Side-chain changes in a minibinder against a cupin domain

The target is a cupin type-2 domain-containing protein.

Target sequence: MIIDFDKIAEEHIEGFKGGEGKLDVRAFVDDKARIMYSTLRPGACSGKHQHVGSFEAMYVISGELTVYYDDKTEIARVGQLHYCPEGHFHWFENRTDHDVIYLAIVPTLR

Starting binder sequence: GEPAFAHLNDEERVRVLRQVHPQGREELASQEAELGDRGGKQLRYMRREMREFDEAYDDLERKVAGGEPFSEAFFARVFKAALDFLQ

Modelled complex:
Amino acid sequence: MIIDFDKIAEEHIEGFKGGEGKLDVRAFVDDKARIMYSTLRPGACSGKHQHVGSFEAMYVISGELTVYYDDKTEIARVGQLHYCPEGHFHWFENRTDHDVIYLAIVPTLR
Amino acid sequence: GEPAFAHLNDEERVRVLRQVHPQGREELASQEAELGDRGGKQLRYMRREMREFDEAYDDLERKVAGGEPFSEAFFARVFKAALDFLQ
């Protein structure tokens, strides 16, 4: 099947997981995964969270994503992917003055 | 645009919500254990969002138990509560 994110409604999230600022998401969901075309607005961040029963892959389409992963700080750039395995903690931030766009896939492990 | 669940039938939607609801509870419990009293704003946000998801989920299970029909608007409310917490 083909997912066309242009046909999916954008959901506006303020302070994702207790973070700050705006995250806009076009999500596709079933019993196997959440697949999300995401725009993290300038200065926005998620709260720190753990993946339980899932993992997350975040492929950067545009901009630079600052990632905090198990107390490490890394930058994911266009064409790079941040991988958060099950049981690990992460949060992420747009430290720039332009949008960060990424594809996030959260597969269900159970 | 279409909602996140538009491609699913009623049975599939219920199955997804039944799968992700306990995942949300486990995620909150894990964060409470990790952060404890130091969680502050983060835990207040997560508890509020999870409370909304719990309420919507209870409505879902009540409709399932009662054999009541589902509307698109009903699923829009339940999936919004779920995705607001999980995303």

All structures and binding effects described here are predicted by computation, not measured.

The first mutant, Gln19→Ile + Ser30→Ala in the binder's first helix, ranks higher than the start and becomes the working design. Ile19 stays against target Asp31 but gives up hydrogen bonds to the target backbone, and Ala30 loses the bond to target Gln50. Meanwhile, binder Gln23 and Gln42 gain backbone partners in target Gly53 and Lys17. These may repay the losses, though neither mutation can be credited alone.

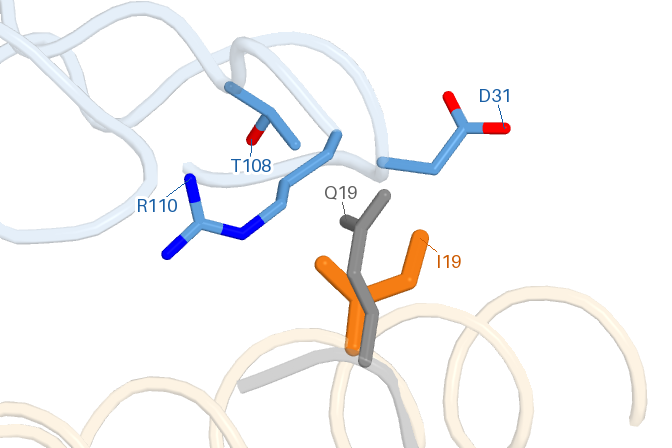
Gln19→Ile beside target Asp31, Thr108 and Arg110, with the old side chain gray, the new one orange and target residues blue. Each close-up shows one of several predicted models, with close polar atoms joined by dashes; the discussion ignores those that don't recur across predictions.

Ala4→Gly, in the binder's opening loop, ranks higher and is carried forward. Alanine's packing against target Ala27 and Val29 disappears, while the backbone hydrogen bond to Val29 survives. Glycine's flexibility may let the binder settle differently, since its Ile19 now reaches target Thr108 and its Gln23 rests against target Gly53.

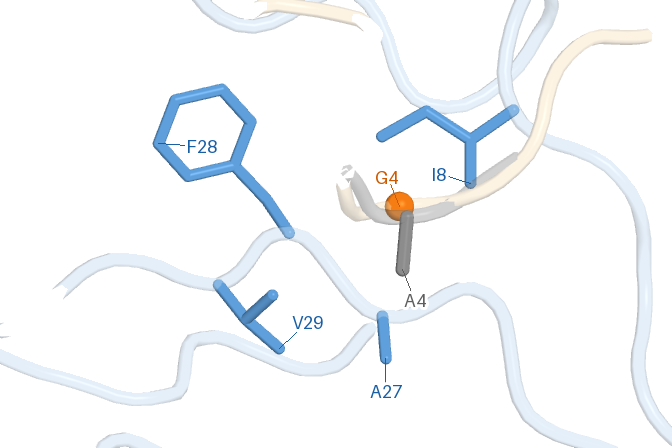
Ala4→Gly with target Ile8, Ala27, Phe28 and Val29.

Arg15→Lys + Val20→Asp + Met46→Glu ranks lower than the working design. Lys15 preserves the salt bridge to target Asp31, and Glu46 still lies against target Lys17. Asp20, however, hardly reaches target Arg34, which valine contacted, and binder Gln23 loses its hydrogen bonds. Placing an acid near an arginine does not guarantee a salt bridge.

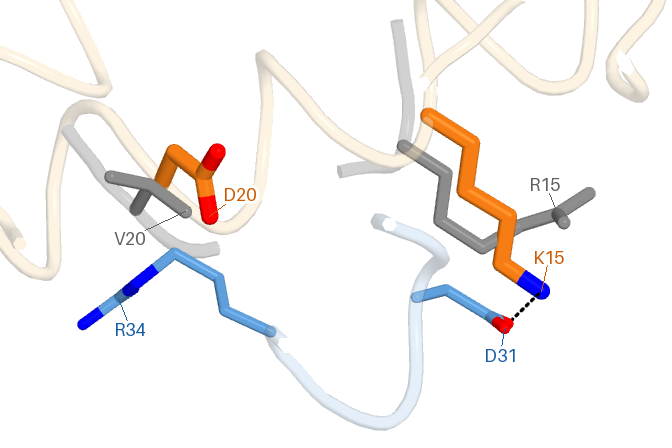
Arg15→Lys and Val20→Asp near target Asp31 and Arg34.

With Gly4→Tyr + Gln42→Ser + Leu86→Val, the rank is about the same, and the working design stands. Tyr4 trades the backbone hydrogen bond for packing on target Glu11, Ala27 and Val29, while Ser42 bonds to target Gly18 instead of Lys17 and Lys48. Val86 leaves target Val29 but retains its backbone bond to target Arg34. Gains and losses may cancel.

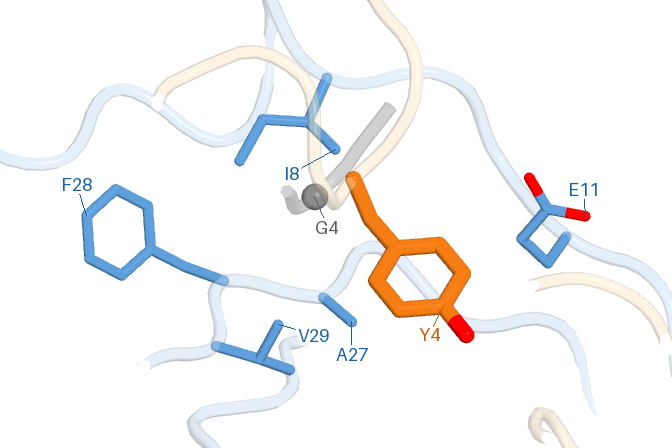
Gly4→Tyr with target Glu11, Ala27 and Val29.

Gln23→Ile + Glu26→Asp + Leu83→Lys ranks far lower. Isoleucine cannot reproduce glutamine's hydrogen bonds to target Arg34 and Gly53, and Lys83, in the third helix, only grazes target Glu11 and Ile13, where leucine packed. Asp26 keeps the contacts of glutamate, making the other mutations likelier causes.

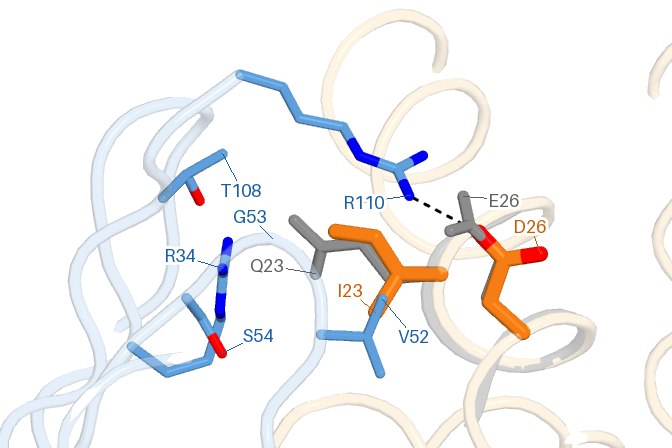
Gln23→Ile and Glu26→Asp among target Arg34, Val52, Gly53 and Arg110.

The mutant Glu2→Leu + Pro3→Lys + Lys41→Asp also ranks far lower. Leu2 retains the backbone bonds to target Lys7 and Ala9, Lys3 gains a salt bridge to target Glu11, and position 41 loses only a marginal contact. These local changes do not explain the drop, although binder Ile19, Gln23 and Ala30 all lose some packing.

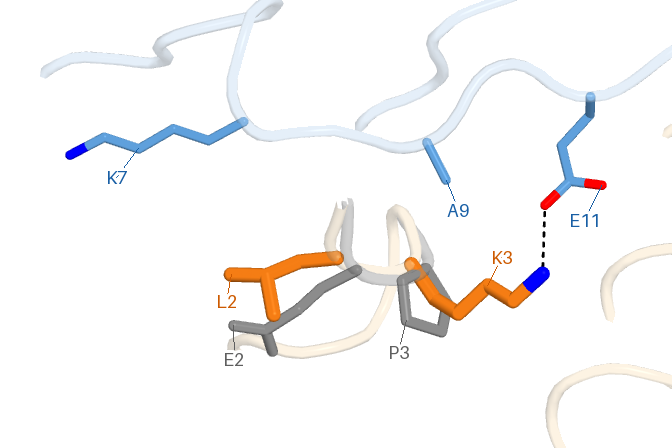
Glu2→Leu and Pro3→Lys beside target Lys7, Ala9 and Glu11.

Combining Gln23→Glu + Tyr45→Asp + Leu83→Asn gives a far lower rank. Glu23 forms a salt bridge with target Arg34 but lacks the amide to donate a hydrogen bond to target Gly53. Asp45 gives up the ring's packing on target Lys17 and Gly18, and Asn83 replaces packing with a hydrogen bond to target Glu11. The new polar contacts apparently cannot compensate.

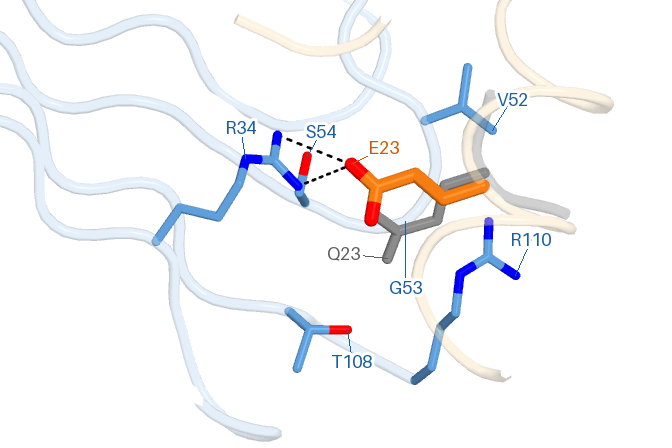
Gln23→Glu near target Arg34, Val52 and Gly53.

Gly1→Tyr + Glu2→Leu + Leu86→Tyr ranks far lower as well. Tyr1 adds packing along target residues 6 to 9, and Leu2 keeps its backbone bonds. Tyr86 still touches target Arg34 but loses both the backbone bond to it and the contact with target Val29, suggesting that a ring fits poorly here.

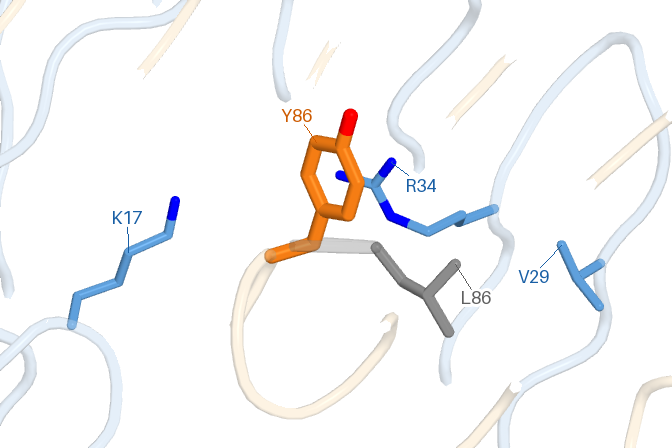
Leu86→Tyr with target Lys17, Val29 and Arg34.

With Glu26→Leu + Leu83→Tyr + Leu86→Asp, the binder ranks far lower. Leu26 forfeits the salt bridge to target Arg110, and Tyr83 shifts from target Ile13 toward Ala27 and Val29. Asp86 pairs with target Lys17 and Arg34, yet loses leucine's packing and its backbone bond to Arg34. Matching charges seems insufficient to offset these changes.

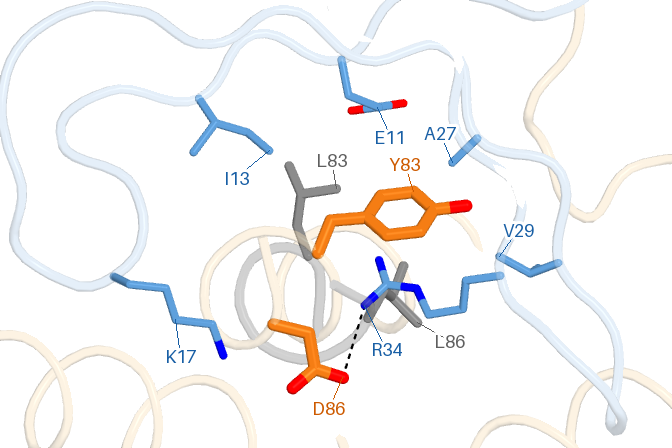
Leu86→Asp and Leu83→Tyr among target Glu11, Ile13, Lys17, Val29 and Arg34.

Ile19→Lys + Glu34→Met + Leu86→Tyr likewise ranks far lower. Lys19 loses target Thr108 without forming a salt bridge to target Asp31, and uncharged Met34 cannot pair with target Lys48. Tyr86 again lacks the backbone bond to target Arg34, and binder Gln23 loses its hydrogen bonds, so several causes are plausible.

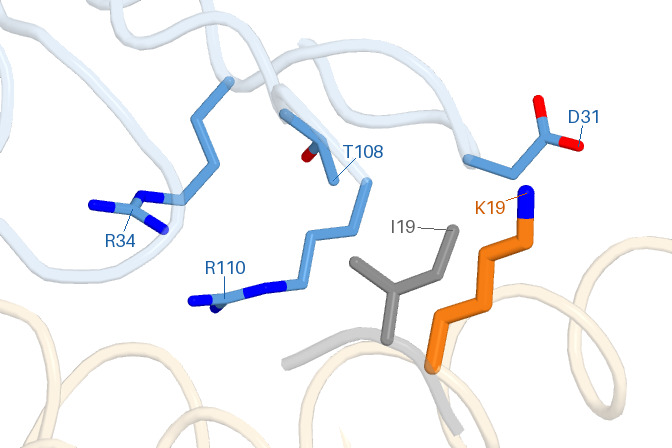
Ile19→Lys beside target Asp31, Arg34, Thr108 and Arg110.

The mutant Gly1→Asp + Tyr45→Phe + Leu86→Phe ranks far lower. Asp1 gains a salt bridge to target Arg26, and Phe45 maintains ring packing on the target loop around Lys17. Suspicion therefore falls on Phe86, which sheds the same contacts as tyrosine did, again with loss of the bond between binder Gln23 and target Arg34.

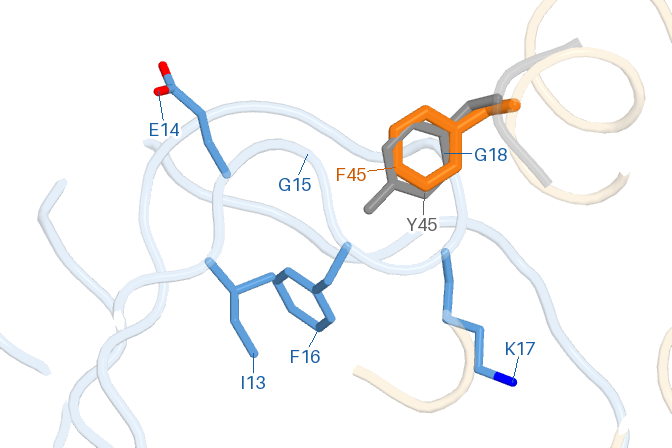
Tyr45→Phe along target residues Ile13 to Gly18.

Phe5→Tyr + Gln31→Leu + Asp84→Val ranks higher and becomes the working design. Tyr5, like phenylalanine, only brushes target Val29, and Leu31 gives up a hydrogen bond to the backbone of target Lys48. Val84 exchanges hydrogen bonding with target Lys17 for packing on target Phe16 and Lys17, while the backbone of binder Phe85 gains a bond to target Arg34. A nonpolar side chain plausibly suits that aromatic ring and lysine's hydrocarbon stem, but its contribution is not isolated.

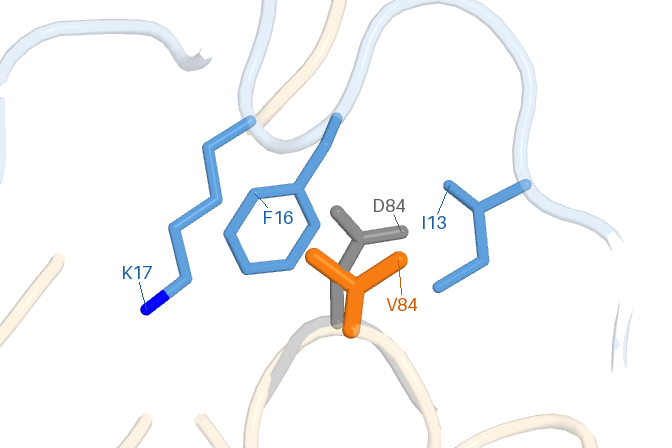
Asp84→Val with target Ile13, Phe16 and Lys17.

Leu8→Phe, in the opening loop, ranks lower than this new working design. Either side chain lies against target Asp30, but with phenylalanine, binder Val20 leaves target Arg34 and binder Gln23 loses its hydrogen bonds. The larger ring may displace the first helix.

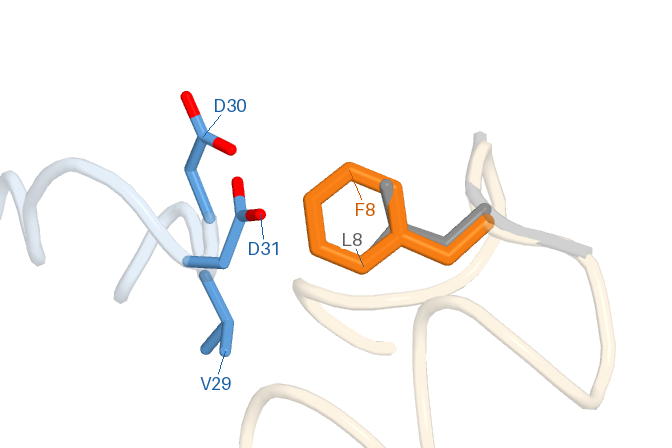
Leu8→Phe beside target Val29, Asp30 and Asp31.

Glu26→Asp + Glu34→Asp leaves the rank essentially unchanged and is not adopted. Asp34 still pairs with target Lys48 and touches target Phe89. Asp26 stays against target Val52 but loses the salt bridge to target Arg110, suggesting that this bridge is dispensable.

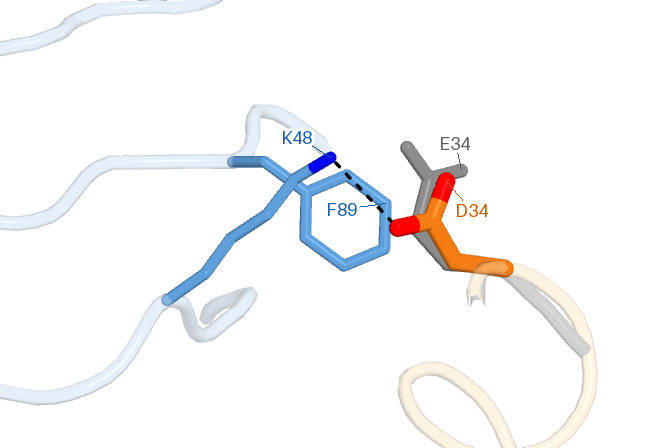
Glu34→Asp with target Lys48 and Phe89.

The pair Leu8→Arg + Glu27→Asp ranks lower. Arg8 replaces packing on target Asp30 with a salt bridge, while the shorter Asp27 abandons its bridge to target Lys17 for a hydrogen bond to the backbone of target Val52. Either exchange could be responsible.

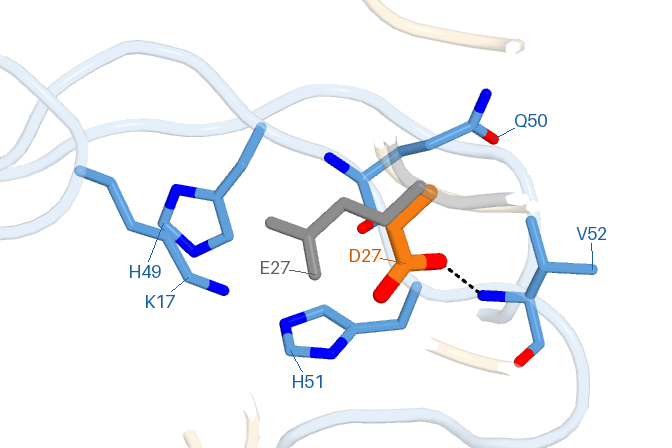
Glu27→Asp near target Lys17, His51 and Val52.

With Leu8→Pro + Leu83→Phe, the rank is again lower. Phe83 extends leucine's contacts to target Val25 and Ala27, but Pro8 makes no lasting contact with the target. Binder Val20 and Gln23 also lose their hold on target Arg34, which may outweigh the added packing.

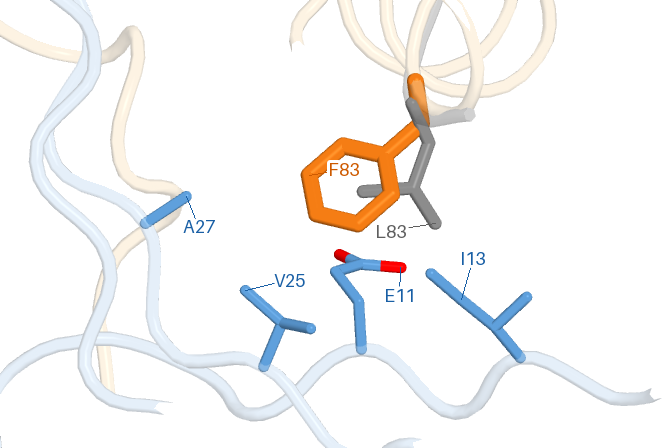
Leu83→Phe among target Glu11, Ile13, Val25 and Ala27.

Leu8→Glu + Phe79→Arg ranks lower. Glu8 loses contact with target Asp30, perhaps through charge repulsion. Position 79 moves from skimming target Val29 to skimming target Glu11, and binder Lys80 loses its salt bridge to that glutamate.

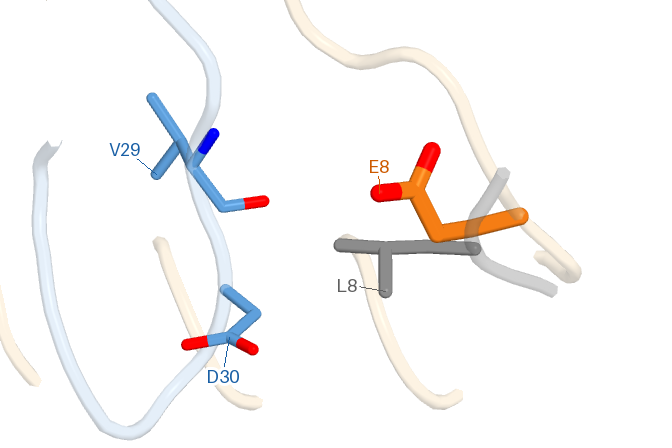
Leu8→Glu beside target Val29 and Asp30.

The best design of the series carries Ala4→Gly + Phe5→Tyr + Gln19→Ile + Ser30→Ala + Gln31→Leu + Asp84→Val. It ranks far higher than the start, and its interface is predicted with confidence.

Final binder sequence: GEPGYAHLNDEERVRVLRIVHPQGREELAALEAELGDRGGKQLRYMRREMREFDEAYDDLERKVAGGEPFSEAFFARVFKAALVFLQ

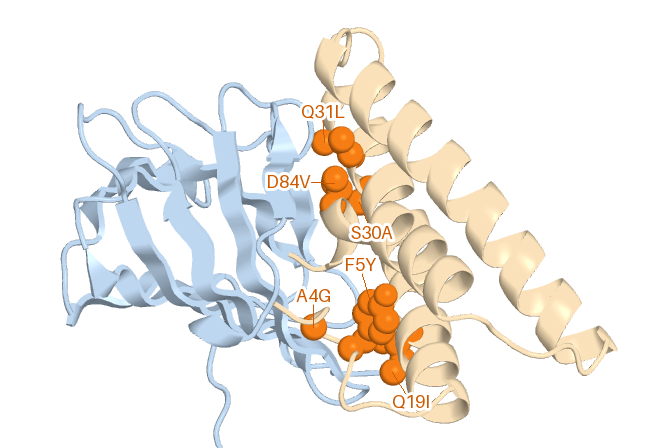
The whole final complex, with the target pale blue, the binder pale orange and side chains that differ from the start as orange spheres.

Against this target, the predictions favor a binder whose opening loop makes backbone hydrogen bonds to target Lys7, Ala9 and Val29, with glycine preferred to alanine at position 4 and leucine at position 8. These two preferences rest partly on single mutations, whereas the rest are inferred from combinations. In the first helix, the favored pattern is nonpolar Ile19 and Val20, a glutamine at 23 linking target Arg34 and Gly53, Glu27 paired with target Lys17, and either acid at 34 for target Lys48.

Farther along the binder, the predictions favor an aromatic ring at 45 and valine at 84 against the target's Lys17 loop, leucine at 83 against target Ile13, and leucine or valine at 86, preserving the backbone bond to target Arg34. Binder Gln87, never varied, completes the interface with hydrogen bonds to target Glu56 and Tyr102. The predictions disfavor aromatic or acidic residues at 86, charged or polar replacements for the packing side chains at 8, 20, 45 and 83, and changes that loosen binder Gln23, even when a new salt bridge comes in exchange.